Student: The binder covers a mostly helical patch, edged by loops, on an RrF2 family transcriptional regulator from the bacterial candidate phyla.

The target sequence is MTMLYSNAAGYAIRALTQLALSQSESGQPSPVKELAEREKIPQHFLGKVFQTLTRAGILASTRGPHGGFALARPASQITLYEIVQAIDGTAALESCVIGLAGCSDQHPCPHHSRWKPVRDQIRNYLQGTTLEDLARALRETTQQKTRRRR

The starting minibinder is DRELVRRIVRMLRNGLRRHGFTPRQRSKINRLIRRVRGASGEEAFDLLLDFIMENPPIRNAIDDDVMEIARAQ

Structure prediction before any mutation:
């Protein structure tokens, strides 16, 4: 049980953050293979994840030898929430923390009233965080690594 | 190749025992098992990945097990 999102959604966020950073620097599409190698994500799995993200309107694919994927919208307009929804579905963030079937806002278990505020805070964080936010953070981290040889 | 097919089938059957899937979900998983058994290892892995991307509630239940297989590939 993953409290925020699945492994697939996590891989999507990591790969999309790298793609957002690369796209802002070069303006070129990124091949799945390069992103998978960089993030150490199984390439075949990432390819399927990206197909899902394309159908959701988060990515656009480009054909040809210099093809790959690019963001379909500005990174500042793509929230982590919509990435998680595209990969995990809408029900993922409405589930009971215990995993009881049928537990929901409409049919709460005894722990639901304590879980709902936590879930809502997680949802609010995801809704308020964009790929641009993560790409900026990654850029700062990379600059720190570049200076470590001093 | 045959080892990958066996590993996928074992993981799916263990999932059926460990999780409270609905009858519809169980039917989908059993159908996947039949398809995987008739496939090469590469085709079986592709079938598994397509299935989990099309069925998020099932993927979420067996997420760690699927990722263990995917990382070995």
């Amino acid at each position: 049980m993953t409290m925020l999102y699945s492994n697939a959604a996590g891989y999507a966020i990591r790969a999309l953050t790298q793609l957002a950073l690369s796209q802002s620097e070069s303006g070129q599409p990124s091949p799945v293979k390069e992103l998978a190698e960089r993030e150490k994500i199984p390439q075949h799995f990432l390819g399927k994840v990206f197909q899902t993200l394309t159908r959701a309107g988060i990515l656009a694919s480009t054909r040809g030898p210099h093809g790959g994927f690019a963001l379909a919208r500005p990174a500042s307009q793509i929230t982590l929430y919509e990435i998680v929804q595209a990969i995990d579905g809408t029900a993922a963030l409405e589930s009971c923390v215990i995993g009881l079937a049928g537990c929901s806002d409409q049919h709460p278990c005894p722990h639901h009233s304590r879980w709902k505020p936590v879930r809502d805070q997680i949802r609010n964080y995801l809704q308020g965080t964009t790929l641009e936010d993560l790409a900026r953070a990654l850029r700062e981290t990379t600059q720190q690594k570049t200076r470590r040889r001093r | 190749d045959r080892e990958l097919v066996r590993r996928i089938v074992r993981m799916l059957r263990n999932g059926l025992r460990r999780h409270g899937f609905t009858p519809r979900q169980r039917s989908k998983i059993n159908r996947l098992i039949r398809r995987v058994r008739g496939a090469s290892g590469e085709e079986a892995f592709d079938l598994l990945l397509d299935f989990i991307m099309e069925n998020p509630p099932i993927r979420n239940a067996i997420d760690d097990d699927v990722m263990e297989i995917a990382r070995a590939q």

How do they meet?

Tutor: All structures and binding outcomes here are computed, not measured. The binder's third helix lies against target His44, Phe45, Lys48, Val49 and Thr52. Its fourth runs from target Ile87 and Asp88, past Asn7, Ala8 and Tyr11, to Pro42. Each candidate is made from, and compared with, the best design so far.

Student: What does R71W do, near the end of the fourth helix?

Tutor: It gives a better predicted binder and is carried forward. Arginine hydrogen-bonds to target Tyr11, whereas tryptophan rests against the target loop of Lys40, Ile41 and Pro42. A broad ring covering the loop's nonpolar atoms is probably worth more than the lost hydrogen bond.

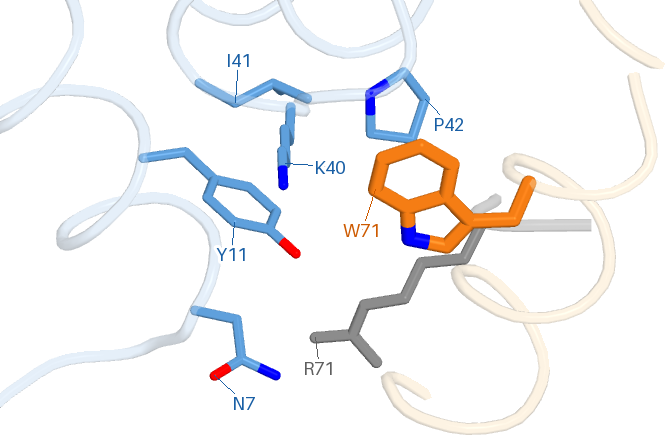
R71W, with the old side chain gray, the new one orange, and target residues including Tyr11, Lys40, Ile41 and Pro42 blue. Throughout, dashed lines are the polar contacts of just the one model drawn; the text goes by what most predictions agree on, which may be fewer bonds.

Student: And M53Q, in the third helix?

Tutor: That is computed to be strongly unfavorable. Methionine lies across target Lys48, Val49 and Thr52, while glutamine only hydrogen-bonds to the threonine. Binder Asp46 also loses its salt bridge to target Lys48. New hydrogen bonds to target Asn7 elsewhere apparently cannot make up for these losses.

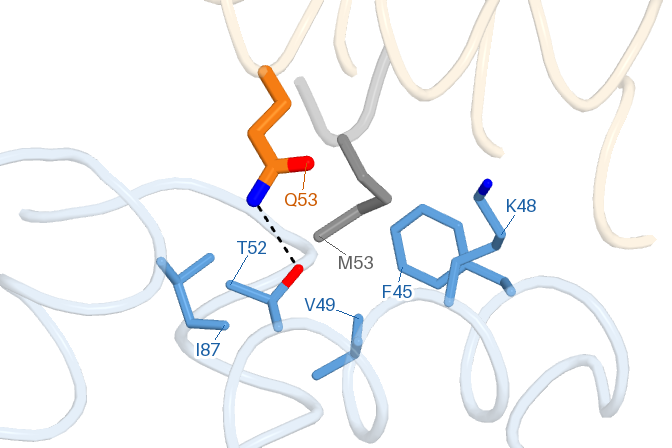
M53Q beside target Lys48, Val49 and Thr52.

Student: What about A70H, in the fourth helix?

Tutor: The candidate is a far poorer predicted binder. Alanine sits against target Pro42, and with histidine the complex has no reliable predicted arrangement. The ring may be too large for the space, but there are no trustworthy contacts to confirm that.

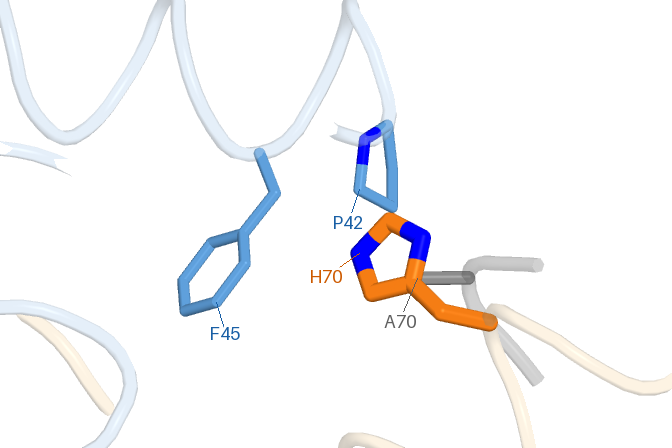
A70H near target Pro42 and Phe45.

Student: How does W71Y compare?

Tutor: It is predicted to be neutral, so tryptophan stays. Tyrosine gives up target Ile41 but still meets Pro42, leans on Tyr11, and hydrogen-bonds to Tyr11 and the Lys40 backbone. Either aromatic ring seems to suit this spot.

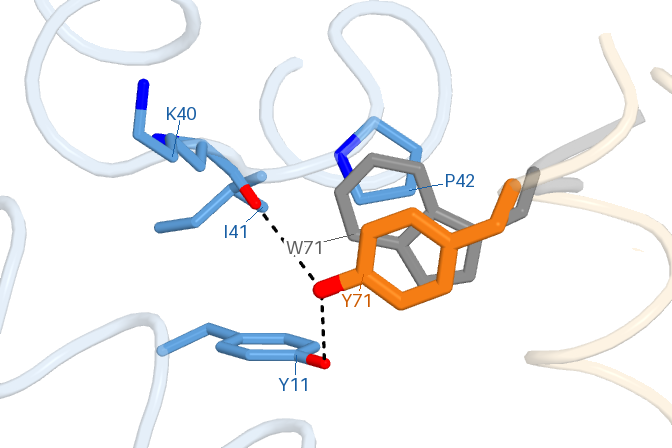
W71Y with target Tyr11, Lys40, Ile41 and Pro42.

Student: What happens with M53F?

Tutor: The edit is computed to be unfavorable. Phenylalanine keeps target Lys48 and Val49 and reaches Ala8 and Phe45, but leaves Thr52, and binder Asp50 no longer rests against target Lys48. It costs less than glutamine, which suggests that nonpolar character matters and that flexible methionine fits better than a rigid ring.

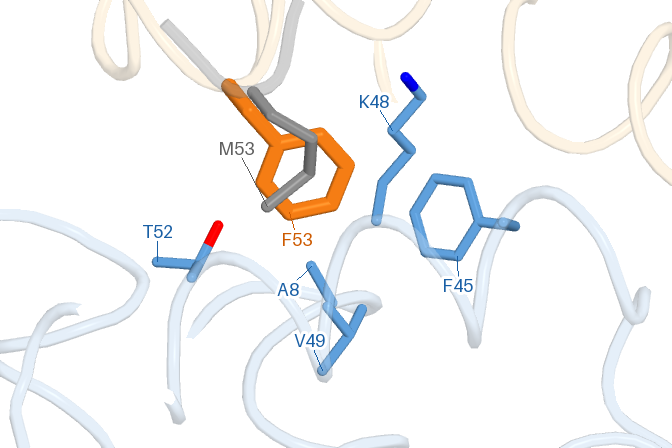
M53F among target Ala8, Phe45, Lys48, Val49 and Thr52.

Student: And W71Q?

Tutor: This makes a poorer predicted binder. Glutamine only grazes target Tyr11 and Pro42, losing tryptophan's cover of the loop. That supports the idea that an aromatic face is what helps here.

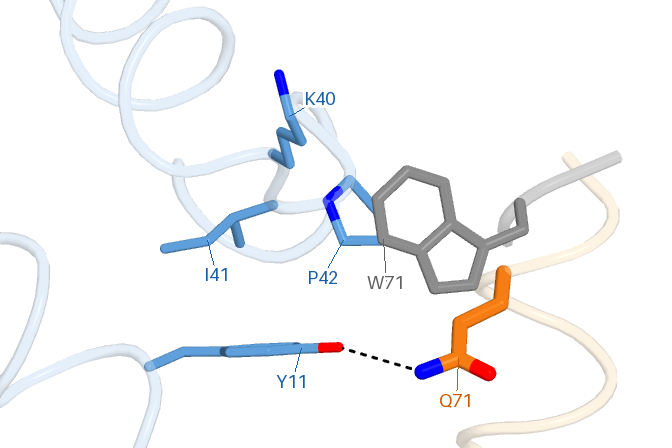
W71Q near target Tyr11, Lys40, Ile41 and Pro42.

Student: What does R59N do, early in the fourth helix?

Tutor: It is predicted to be highly deleterious. Arginine lies against target Ile87, hydrogen-bonds to its backbone and forms a salt bridge with Asp88. Short, uncharged asparagine does none of this and just brushes target Ser6. The likely cause is the loss of both reach and charge.

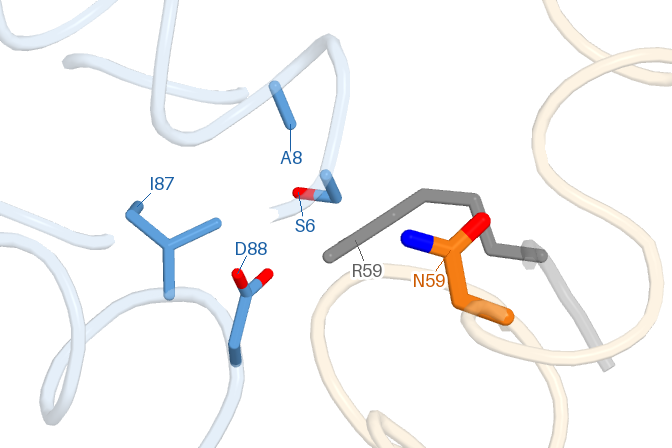
R59N with target Ser6, Ile87 and Asp88.

Student: How about L49A, in the third helix?

Tutor: The result is a much poorer predicted binder. Leucine nestles among target His44, Phe45 and Lys48, and alanine reaches only the lysine. Binder Met53 picks up contact with target Phe45, but the smaller side chain probably still leaves a gap.

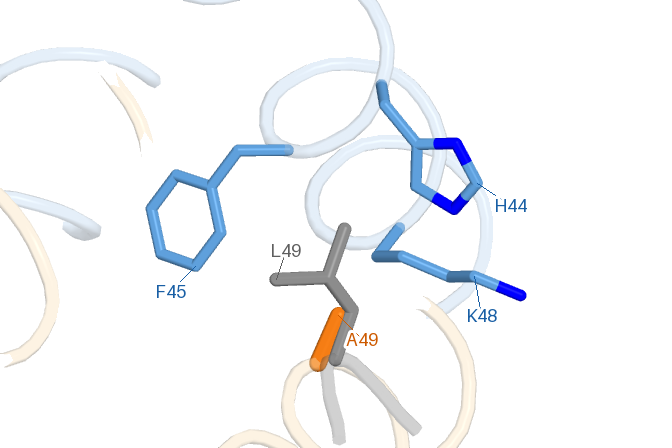
L49A facing target His44, Phe45 and Lys48.

Student: And I52F, a turn further along?

Tutor: That is computed to be very unfavorable. Both side chains touch target Phe45, and binder Met53 gains target Ile87, so the contacts do not explain the drop. Crowding by the larger ring is one possibility.

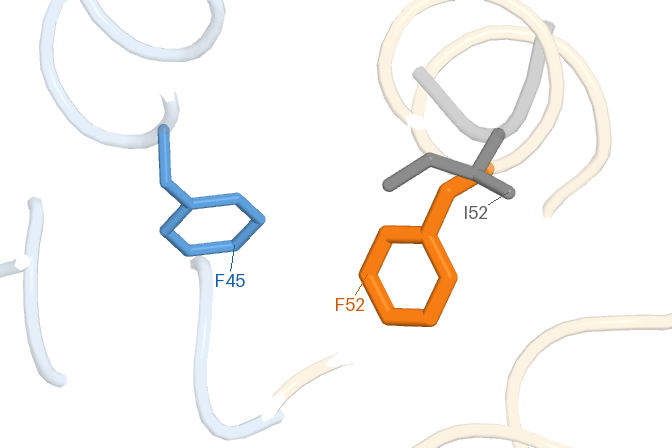
I52F next to target Phe45.

Student: What comes of R59H?

Tutor: Histidine is predicted to be deleterious. It settles against target Phe45 and gives up arginine's links to Ile87 and Asp88. Being shorter and mostly uncharged, it seems unable to replace them, though its ring contact may soften the loss compared with asparagine.

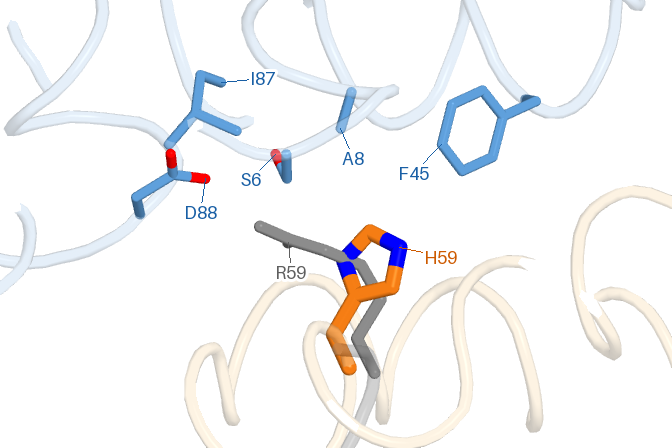
R59H with target Phe45, Ile87 and Asp88.

Student: What about P57A, near the start of the fourth helix?

Tutor: It is predicted to be neutral and is not kept. Neither proline nor alanine makes lasting contact with the target, which fits the lack of effect.

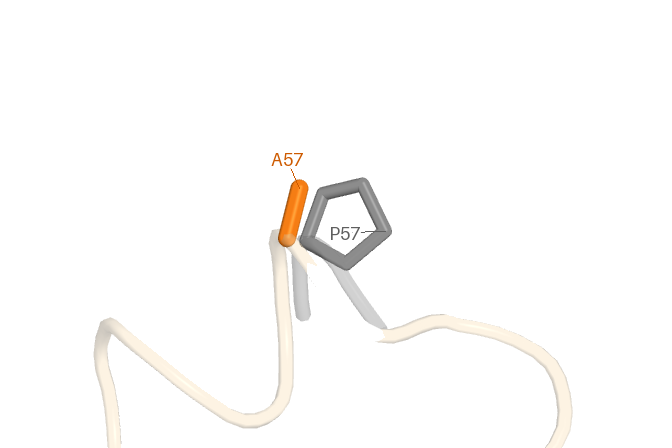
P57A, with no target residue near enough to be drawn.

Student: How does L49Q fare?

Tutor: It is computed to be strongly unfavorable. Glutamine retains target His44 and Lys48 but loses Phe45. It is close to leucine in size, so the trouble is probably a polar amide where the target offers a hydrophobic ring.

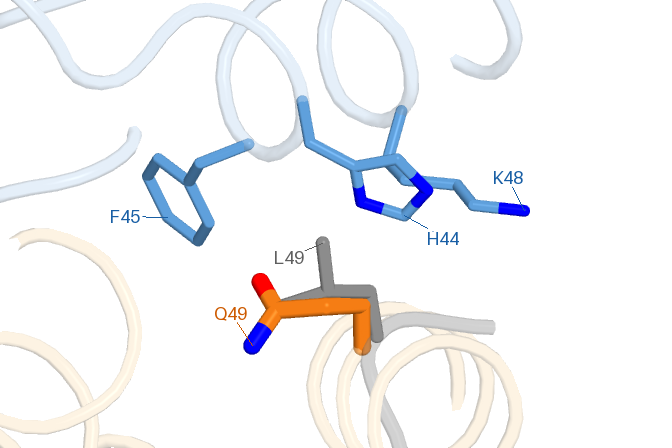
L49Q beside target His44, Phe45 and Lys48.

Student: And L49N?

Tutor: This too is a far poorer predicted binder. Asparagine likewise touches target His44 and Lys48 without Phe45. Alanine and both amides share that missing contact, which points to its importance.

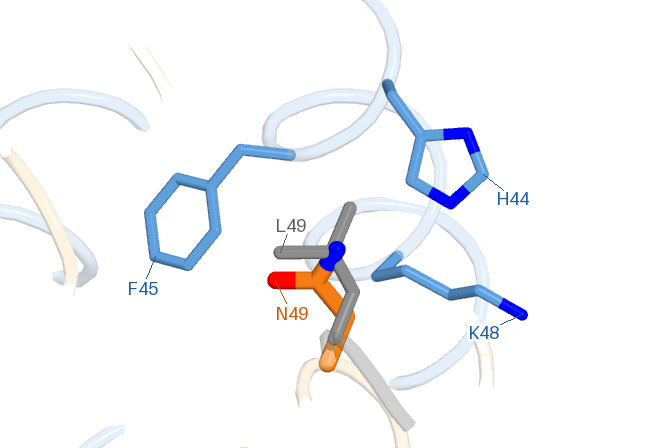
L49N against target His44, Phe45 and Lys48.

Student: What does R59Y do?

Tutor: The edit is computed to be unfavorable. Tyrosine lies against target Ser6 and Ala8 and hydrogen-bonds to the Ala8 backbone, abandoning Ile87 and Asp88. As with histidine, a ring finds other partners, but they seem worth less than arginine's.

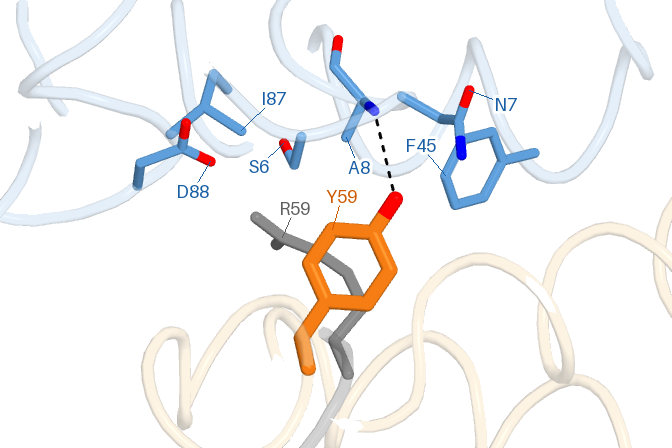
R59Y among target Ser6, Ala8, Ile87 and Asp88.

Student: And L49Y?

Tutor: Tyrosine is predicted to be neutral, and leucine remains. The ring leaves target His44 but keeps Phe45 and Lys48 and adds Val49, with hydrogen bonds to Thr52 and the Lys48 backbone. Neighboring binder residues gain some contacts and lose others. Keeping a nonpolar face against target Phe45 may be why the swap is tolerated.

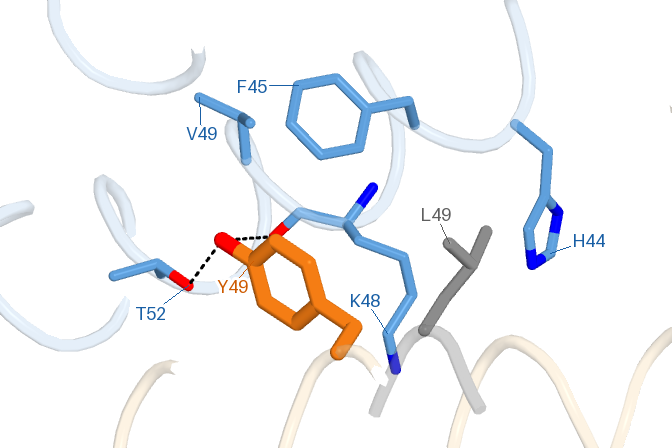
L49Y with target His44, Phe45, Lys48, Val49 and Thr52.

Student: What happens with D63F, midway along the fourth helix?

Tutor: It is predicted to be beneficial, and this candidate becomes the best design so far. Aspartate touches and hydrogen-bonds to target Asn7 alone. Phenylalanine fits among target Asn7, Ala8, Tyr11 and Phe45. Binder Met53 shifts from target Lys48 to Phe45, and binder Asp46 lets go of target His44. Replacing a charge with a ring in this largely nonpolar spot plausibly outweighs the lost hydrogen bonds.

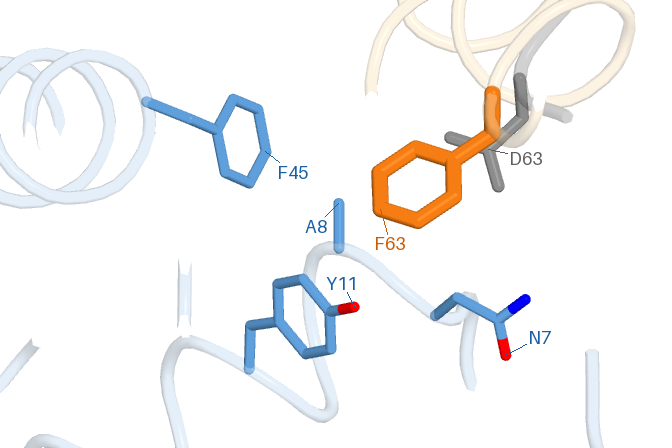
D63F among target Asn7, Ala8, Tyr11 and Phe45.

Student: How about L49I?

Tutor: Isoleucine makes a poorer predicted binder. It meets target His44, Phe45 and Lys48 just as leucine does, and binder Asp46 regains its hydrogen bond to target His44, so the contacts leave this unexplained. Branching close to the backbone may fit less comfortably.

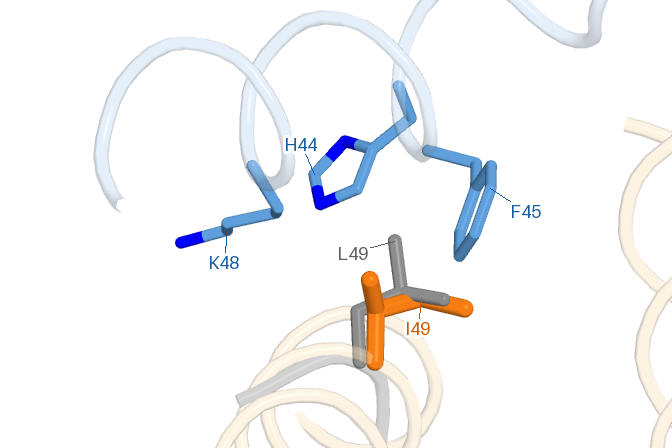
L49I facing target His44, Phe45 and Lys48.

Student: And R59A?

Tutor: That is computed to be highly unfavorable. In this design arginine engages target Ser6 and Ala8 as well as Ile87 and Asp88, while alanine has no stable partner. Binder Ile52 and Met53 also come away from target Phe45, so the arginine may help seat the neighboring helix.

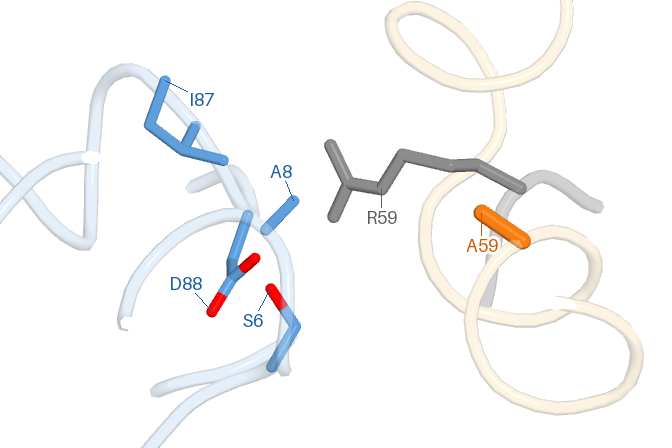
R59A near target Ser6, Ala8, Ile87 and Asp88.

Student: What does I52T do?

Tutor: It is predicted to be neutral and is not carried forward. Threonine has only a glancing contact with target Phe45, where isoleucine rests against it, and binder Met53 trades target Thr52 for Lys48. This position seems to tolerate a smaller side chain much better than a larger one.

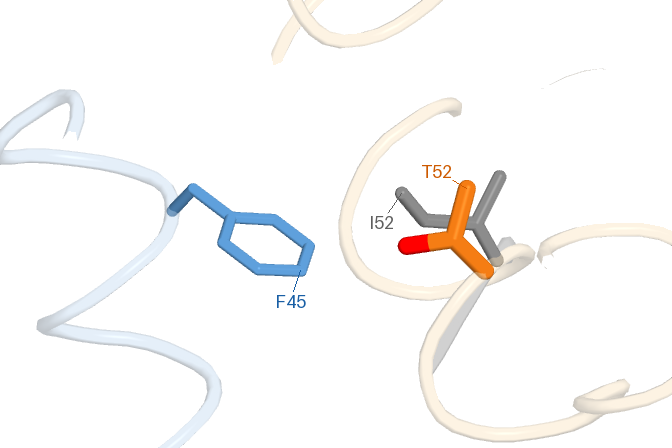
I52T beside target Phe45.

Student: Which design is best overall?

Tutor: The one carrying D63F/R71W, a far better predicted binder than the start, with a confidently modelled interface.

Its sequence is DRELVRRIVRMLRNGLRRHGFTPRQRSKINRLIRRVRGASGEEAFDLLLDFIMENPPIRNAIFDDVMEIAWAQ

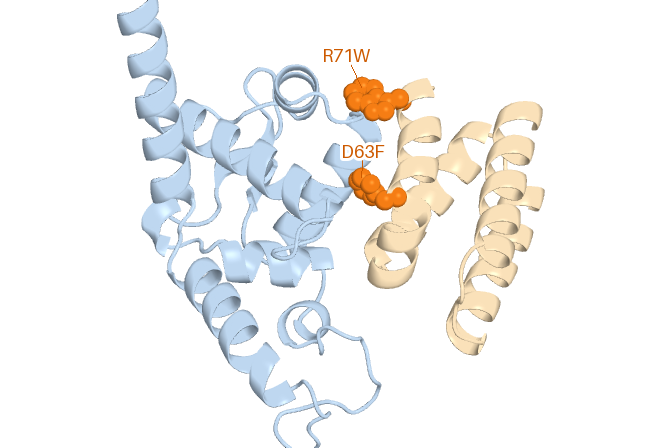
The final complex, with the target pale blue, the binder pale orange and the side chains that differ from the start as orange spheres.

Student: So what does this target want from a binder?

Tutor: The predictions favor nonpolar cover around target Phe45. On the binder, that means leucine or tyrosine at 49, methionine at 53 and phenylalanine at 63, which also reaches target Ala8 and Tyr11. They favor tryptophan or tyrosine at 71, over the target's Pro42 loop, and arginine at 59, bridging to target Asp88 and the Ile87 backbone. Binder Asp46 and Asp50 pair with target Lys48, though neither is tested by an edit.

The predictions disfavor amides at binder positions 49, 53 and 71, alanine or isoleucine at 49, phenylalanine at 52 or 53, histidine in place of the small alanine at 70, and every replacement tried for the binder's Arg59.